# Design review of a minibinder against HypA

The target was the bacterial hydrogenase maturation factor HypA, a protein that helps deliver nickel to hydrogenases.

Target sequence: MHELGVVFHIMDNLEKVAEENQVKGISKVVLELGEVSTVIESYLQNCWKWAIKKRELFAEAELAVEQLPAVTYCEGCGQTYPTVEYGKICPYCQSPDTWLLQGNEFNIKEIEVY

Starting design, a 64-residue minibinder: GTFEIDIKIPYELPKPGAEKPSKKELLAIAKESGIKNILDLSLEPRKPGDTKHYWIVVRVLKKQ

The site on HypA combined a strand, running from Ile108 to Val113 and followed by Tyr114, with a helical surface that included Asn13, Lys16, Val17, Glu20 and Asn21. Along the target strand, hydrophobic Ile111 and Val113 alternated with acidic Glu110 and Glu112.

In the starting design, the binder's first strand paired with this strand through backbone hydrogen bonds from Asp6 and Lys8, while binder Ile5 and Ile7 lay against hydrophobic target residues. A binder loop carrying Ile35 and Lys36 met target Asn21. From the binder's third strand, Trp55 reached target Glu112 and Lys62 reached the target helix.

All structures and outcomes here were computed, and none was confirmed by experiment.

## The paired strand and its surroundings

Asp6Asn could be thought of as a neutral mutation for predicted binding. In the binder's first strand, Asp6 had formed backbone hydrogen bonds with target Lys109 and Ile111 while holding its negative charge near target Glu110. Asparagine kept those bonds and the contact with Glu110, and removed the like-charge pairing. That repulsion apparently cost little, and the starting design remained the best design so far.

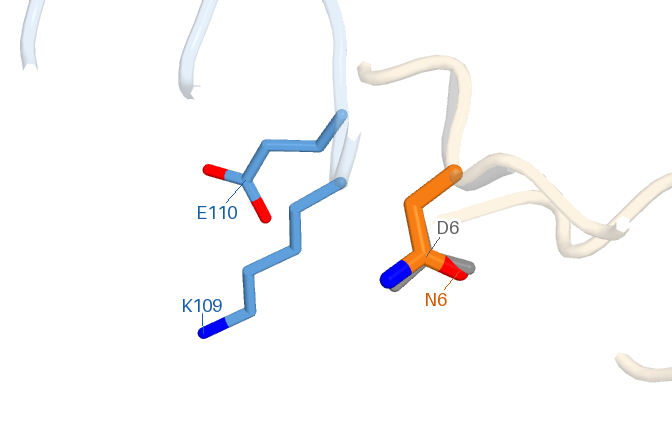
Asp6Asn beside target Lys109 and Glu110, with the old side chain in gray, the new one in orange and target residues in blue. Here and below, any dashes link polar atoms that lie close in one sampled model; the discussion ignores those that don't recur across predictions.

The Ser33Arg variant was compared with the starting design, and its predicted binding was judged better. Ser33, in the binder's helix, had only grazed target Asn21 and Gln22. The much longer arginine reached the backbone of target Tyr114 and formed a hydrogen bond, which plausibly added an anchor at the end of the paired strands. Ser33Arg was carried forward.

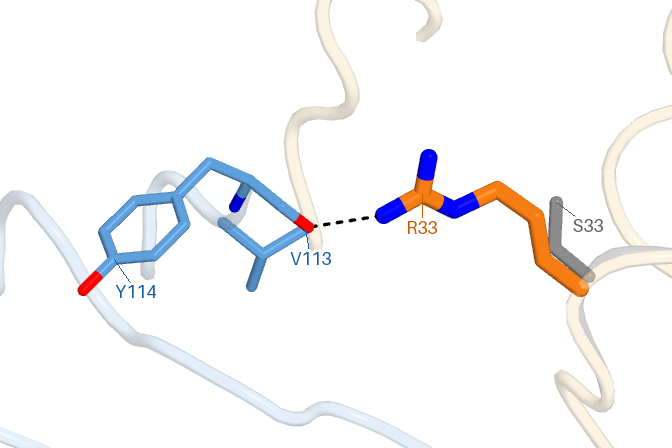
Ser33Arg with target Val113 and Tyr114.

The mutant Lys8Tyr + Ile35Gln + Trp55His was classed as strongly affinity-reducing in the prediction. Binder Lys8 had formed a salt bridge with target Glu110, Ile35 had rested against target Asn21, and Trp55 against target Glu112. The variant could not be placed reliably on HypA, so its new contacts were unknown. With three interface positions altered together, this result could not single out a cause, and the set was dropped.

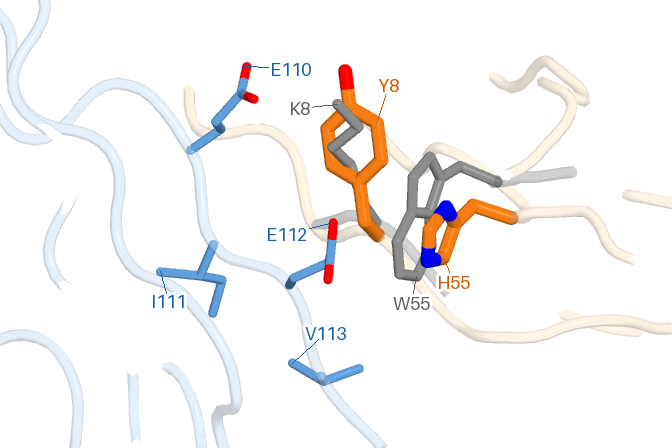
Lys8Tyr and Trp55His with target Glu110, Ile111, Glu112 and Val113.

The Lys8Met variant was predicted to bind the target worse than the best design so far. Methionine preserved the backbone hydrogen bonds to target Ile111 and Val113, still lay against Glu110 and Glu112, and added packing against Ile111. Being similar to lysine in length but uncharged, it could not keep the salt bridge to Glu110. This pointed to the positive charge as the useful feature beside two glutamates, and Lys8 stayed.

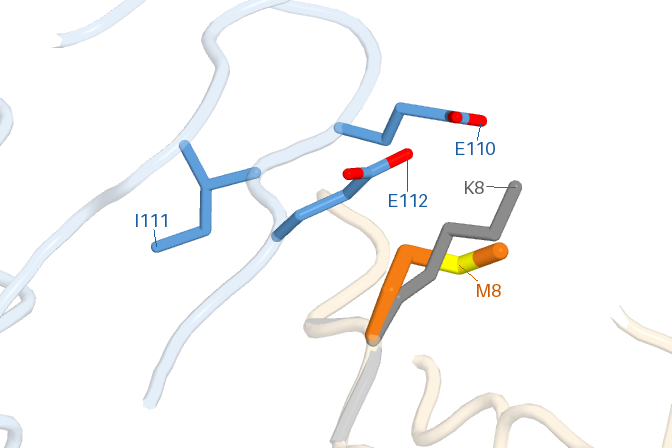
Lys8Met with target Glu110, Ile111 and Glu112.

## Contacts with the target helix, and the binder's second strand

When the binder was modified through Lys62Arg, its predicted affinity held steady. Lys62, in the third strand, had leaned on target Lys16 and Val17. Arginine did the same and gained a salt bridge to target Glu20, but also brought its positive charge close to Lys16. The attraction and repulsion may have offset each other on this surface of mixed charge. The mutation was not kept.

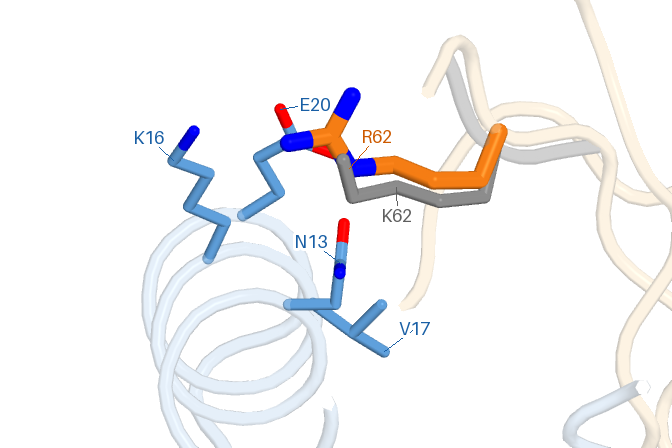
Lys62Arg with target Asn13, Lys16, Val17 and Glu20.

Ile35Glu amounted to a large downgrade in predicted binding. In the binder loop, glutamate still touched target Asn21 as isoleucine had, and binder Lys62 even gained a salt bridge to target Glu20, so the contacts alone did not explain the loss. One possibility was that a charge was costly to shield from water in a place suited to a hydrophobic side chain. Ile35 was retained.

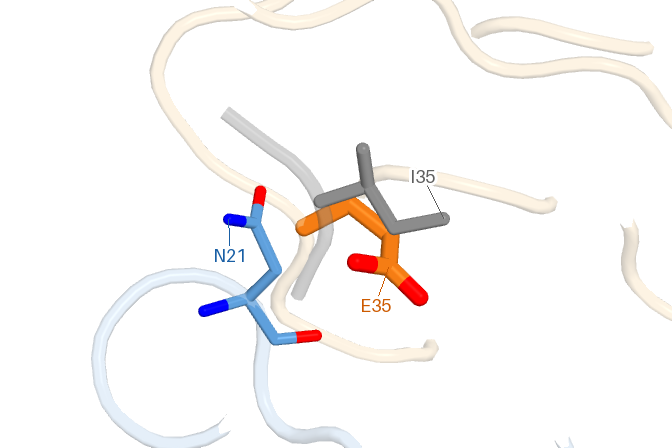
Ile35Glu with target Asn21.

Set against the best design so far, the Lys62Trp variant was judged better in computed binding. Where lysine had contacted target Lys16 and Val17, tryptophan lay against Asn13 and Val17. The gain could have come from the ring covering the helix surface, from removing a positive charge near target Lys16, or from both. Lys62Trp was carried forward alongside Ser33Arg.

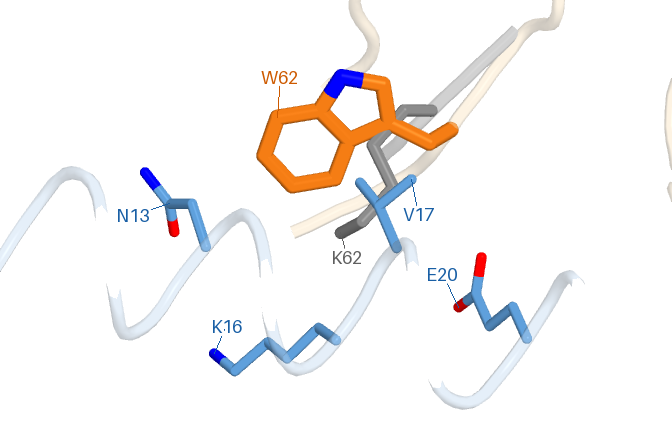
Lys62Trp with target Asn13, Lys16, Val17 and Glu20.

For the mutant Leu41Val, the predicted classification was affinity-neutral. Position 41 lay in the binder's second strand, and neither leucine nor valine made a consistent contact with HypA. Exchanging one aliphatic side chain for a smaller one away from the interface seemed to be tolerated without offering anything, so Leu41 stayed.

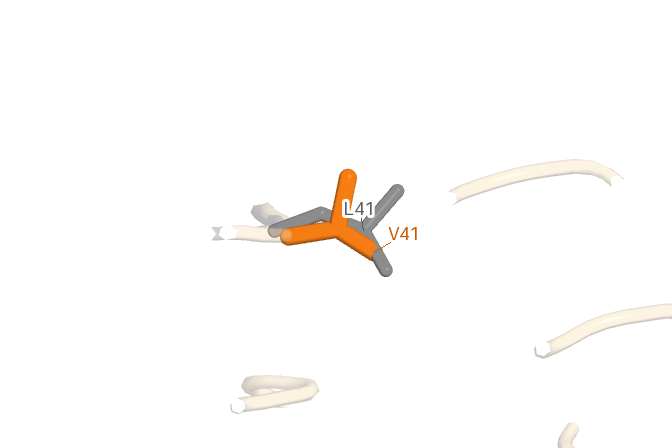
Leu41Val, with no target residue near enough to be drawn.

## The first strand and the loop after the binder's helix

The Ile5Tyr variant was predicted to bind the target far worse. In the best design so far, Ile5 of the first strand sat against target Ile108 and Glu110. Tyrosine gave up those contacts and met target Val17, Lys109 and Ile111 instead. The change of partners suggested that a large ring with a polar tip did not fit the space isoleucine had occupied, and the mutation was set aside.

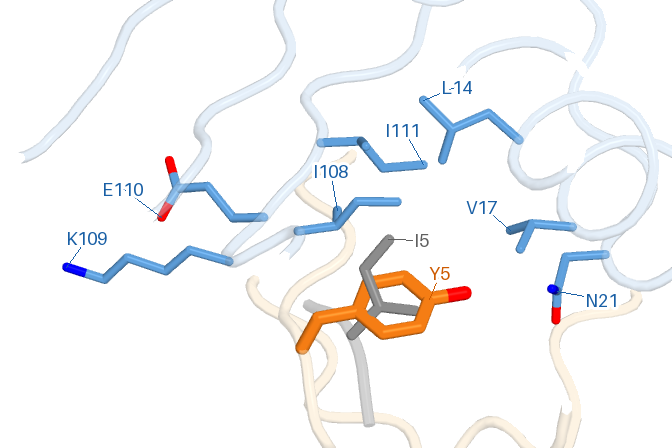
Ile5Tyr among target residues including Val17, Ile108, Lys109, Glu110 and Ile111.

With the binder altered through Ile7Gln, its modelled affinity fell steeply. Binder Ile7 had nestled against target Asn21, Ile111 and Val113, bridging the target's helix and the hydrophobic face of its strand. No dependable bound arrangement emerged for the variant. A polar amide was probably a poor substitute there, since it would have to shed water against largely nonpolar neighbours. Ile7 was kept.

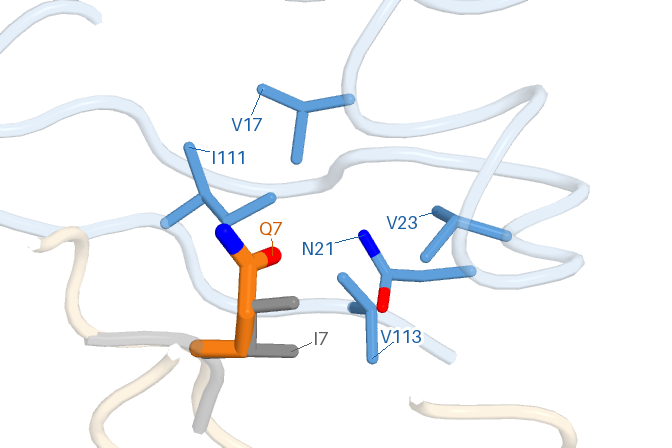
Ile7Gln, laid onto the earlier design's pose, with target Val17, Asn21, Val23, Ile111 and Val113.

Gly34Asn could be read as a downgrade to predicted binding. Gly34, in the loop just after the binder's helix, had made only glancing contact with target Glu20, Asn21 and Gln22. Asparagine settled against Gln22, and that closer contact gave no evident reason for a loss. Glycine adopts backbone angles that most residues find strained, so the loop may have relied on its flexibility or small size. Gly34 remained.

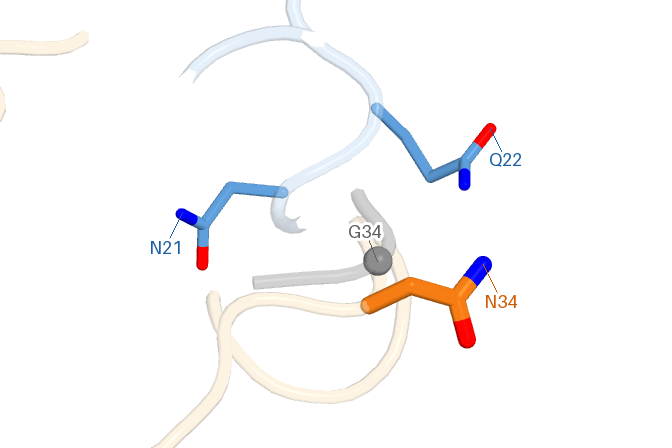
Gly34Asn with target Asn21 and Gln22.

The Glu4Leu + Lys8His + Gln64Asp variant was weighed against the best design so far, and its predicted binding was judged worse. Binder positions 4 and 64 were marginal before and after: Leu4 brushed target Lys109 as well as Ile108, and position 64 shifted from skimming target His9 and Asn13 to skimming Lys16. His8 kept the backbone pairing but replaced the salt bridge to target Glu110 with a hydrogen bond. Histidine is mostly uncharged at neutral pH, so the result agreed with Lys8Met, although the other mutations could have contributed. None was kept.

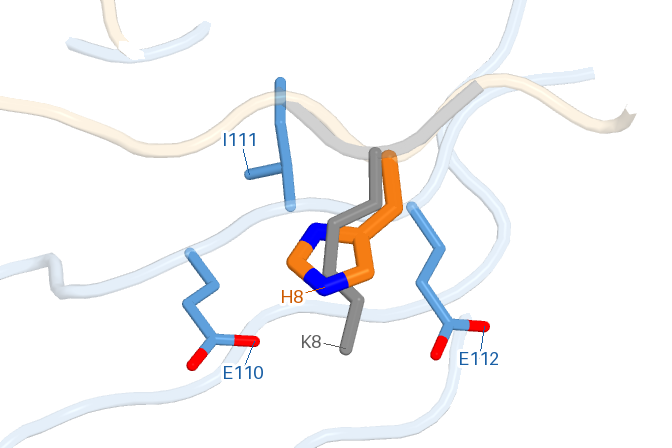
Lys8His with target Glu110, Ile111 and Glu112.

The mutant Lys8Glu was classed by the prediction as severely affinity-reducing. It removed the lysine that had paired with target Glu110 and put a negative charge at a position flanked by Glu110 and Glu112. The modelled complex was too uncertain for new contacts to be read. Repulsion was a likely reason why reversing the charge did more harm than removing it, and Lys8 again stayed.

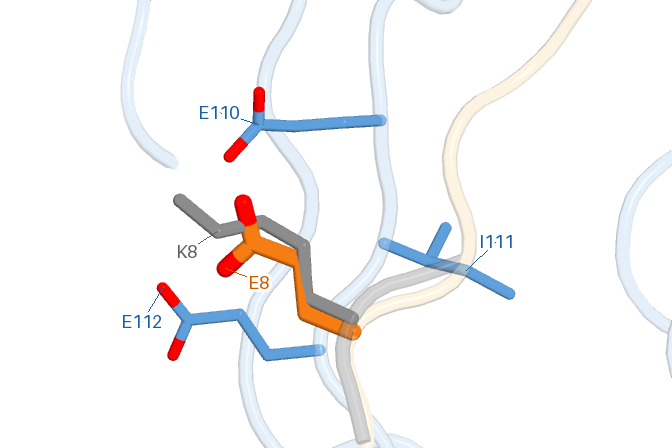
Lys8Glu with target Glu110, Ile111 and Glu112.

The Ile5Gln variant was computed to bind the target much worse. Glutamine traded isoleucine's packing against target Ile108 and Glu110 for a hydrogen bond to the backbone of target Lys109. Meanwhile, binder Asp6 lost its own backbone bond to Lys109, and binder Asn37 gained a hydrogen bond to target Glu20. The new polar contacts apparently could not repay the lost packing and the frayed strand pairing, so the mutation was dropped.

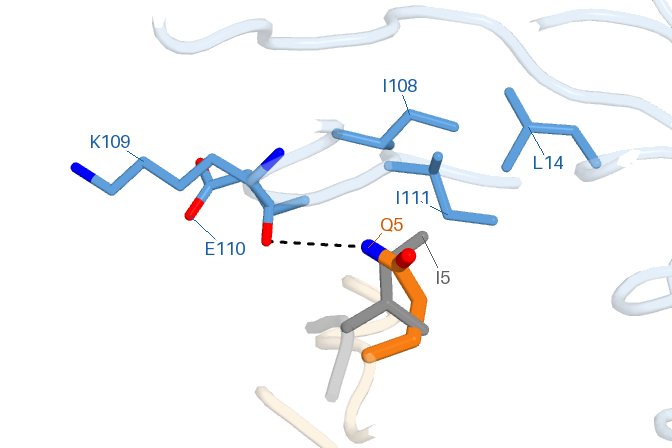
Ile5Gln with target Leu14, Ile108, Lys109, Glu110 and Ile111.

Modifying the binder through Ile5Leu left its expected affinity about level. Leucine preserved the contacts with target Ile108 and Glu110 and also reached Val17. Taken with the tyrosine and glutamine variants, this suggested that position 5 needed a medium-sized aliphatic side chain, with the exact branching mattering little. The best design so far kept Ile5.

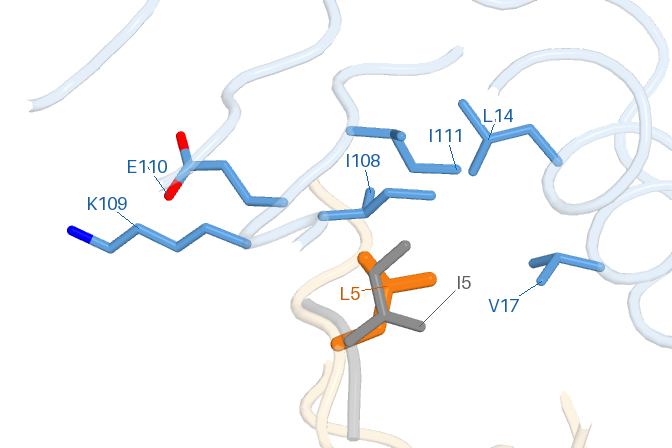
Ile5Leu among target residues including Leu14, Val17, Ile108 and Glu110.

Lys8Tyr, taken alone, represented a downgrade in predicted binding. Tyrosine maintained the backbone bonds to target Ile111 and Val113 and lay against Glu110 and Glu112, but the salt bridge was gone. As with methionine, packing did not appear to replace charge. The loss was smaller than for Lys8Tyr + Ile35Gln + Trp55His, hinting that the other mutations had added to the damage there, though that variant was built on an earlier design. Lys8 was retained.

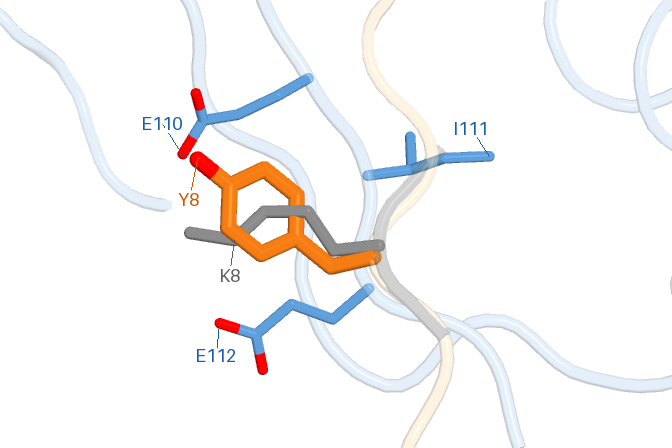
Lys8Tyr with target Glu110, Ile111 and Glu112.

## The third strand and the loop before it

The Lys52Tyr + Trp55Phe + Trp62Ala variant was assessed against the best design so far, and its modelled binding was judged better. Binder loop position 52 had no lasting contact with HypA as either lysine or tyrosine. Phe55 rested against target Glu112 as tryptophan had, while Ala62 gave up the packing against target Asn13 and only grazed Val17.

These contacts did not explain the gain, and no single mutation could be credited. The result did show that a large ring at position 62 was dispensable in this combination. That fitted the idea that Lys62Trp had helped partly by removing a positive charge, without proving it. All three mutations were carried forward.

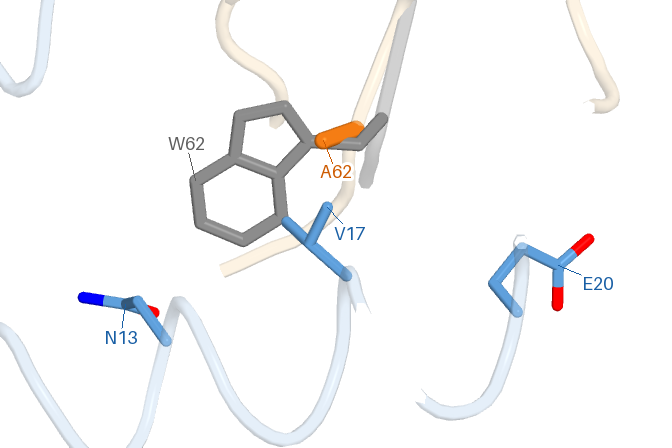
Trp62Ala with target Asn13, Val17 and Glu20.

The mutant Phe55His was classified as affinity-neutral in the prediction. Histidine made only faint contact with target Glu112, where phenylalanine had packed, and binder Pro10 gained a contact with target Tyr114. Either the two changes balanced or the contact at position 55 contributed little. This tolerance made Trp55His a less likely culprit than Ile35Gln in their shared variant with Lys8Tyr, although Ile35Gln was never tried alone. Phe55 stayed.

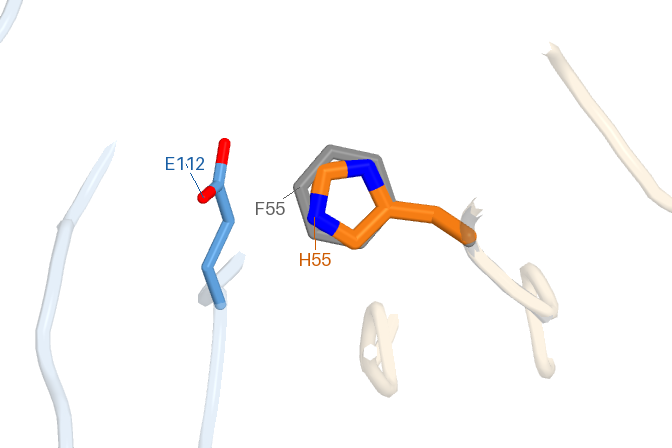
Phe55His with target Glu112.

## The interface as a whole

The best design overall differed from the start by Ser33Arg + Lys52Tyr + Trp55Phe + Lys62Ala. It was predicted to bind far better than the starting design, and its interface was modelled with confidence.

Final sequence: GTFEIDIKIPYELPKPGAEKPSKKELLAIAKERGIKNILDLSLEPRKPGDTYHYFIVVRVLAKQ

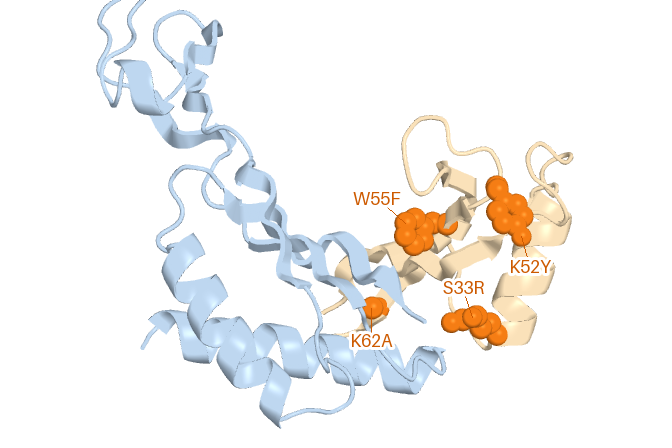
The whole final complex, with the target in pale blue, the binder in pale orange and the side chains that differ from the start as orange spheres.

The predictions favored a binder that paired its first strand with target Lys109 to Val113 through the backbone of positions 6 and 8, and matched the surrounding chemistry with its side chains. That meant isoleucine or leucine at binder position 5, hydrophobic isoleucine at position 7 against target Ile111 and Val113, and positively charged lysine at position 8 beside target Glu110 and Glu112. Around that core, they favored arginine at binder position 33 to reach the backbone of target Tyr114, glycine at 34, and isoleucine at 35 against target Asn21.

There was more freedom in the side chains at binder positions 6, 41 and 55, each of which accepted a related residue. At position 62, the higher-ranked designs carried uncharged tryptophan or alanine, although alanine was seen only in combination. The changes that the predictions argued against were a polar or bulky aromatic side chain at binder position 5, a polar one at 7, asparagine at 34, an acid at 35, and removal or especially reversal of the charge at 8.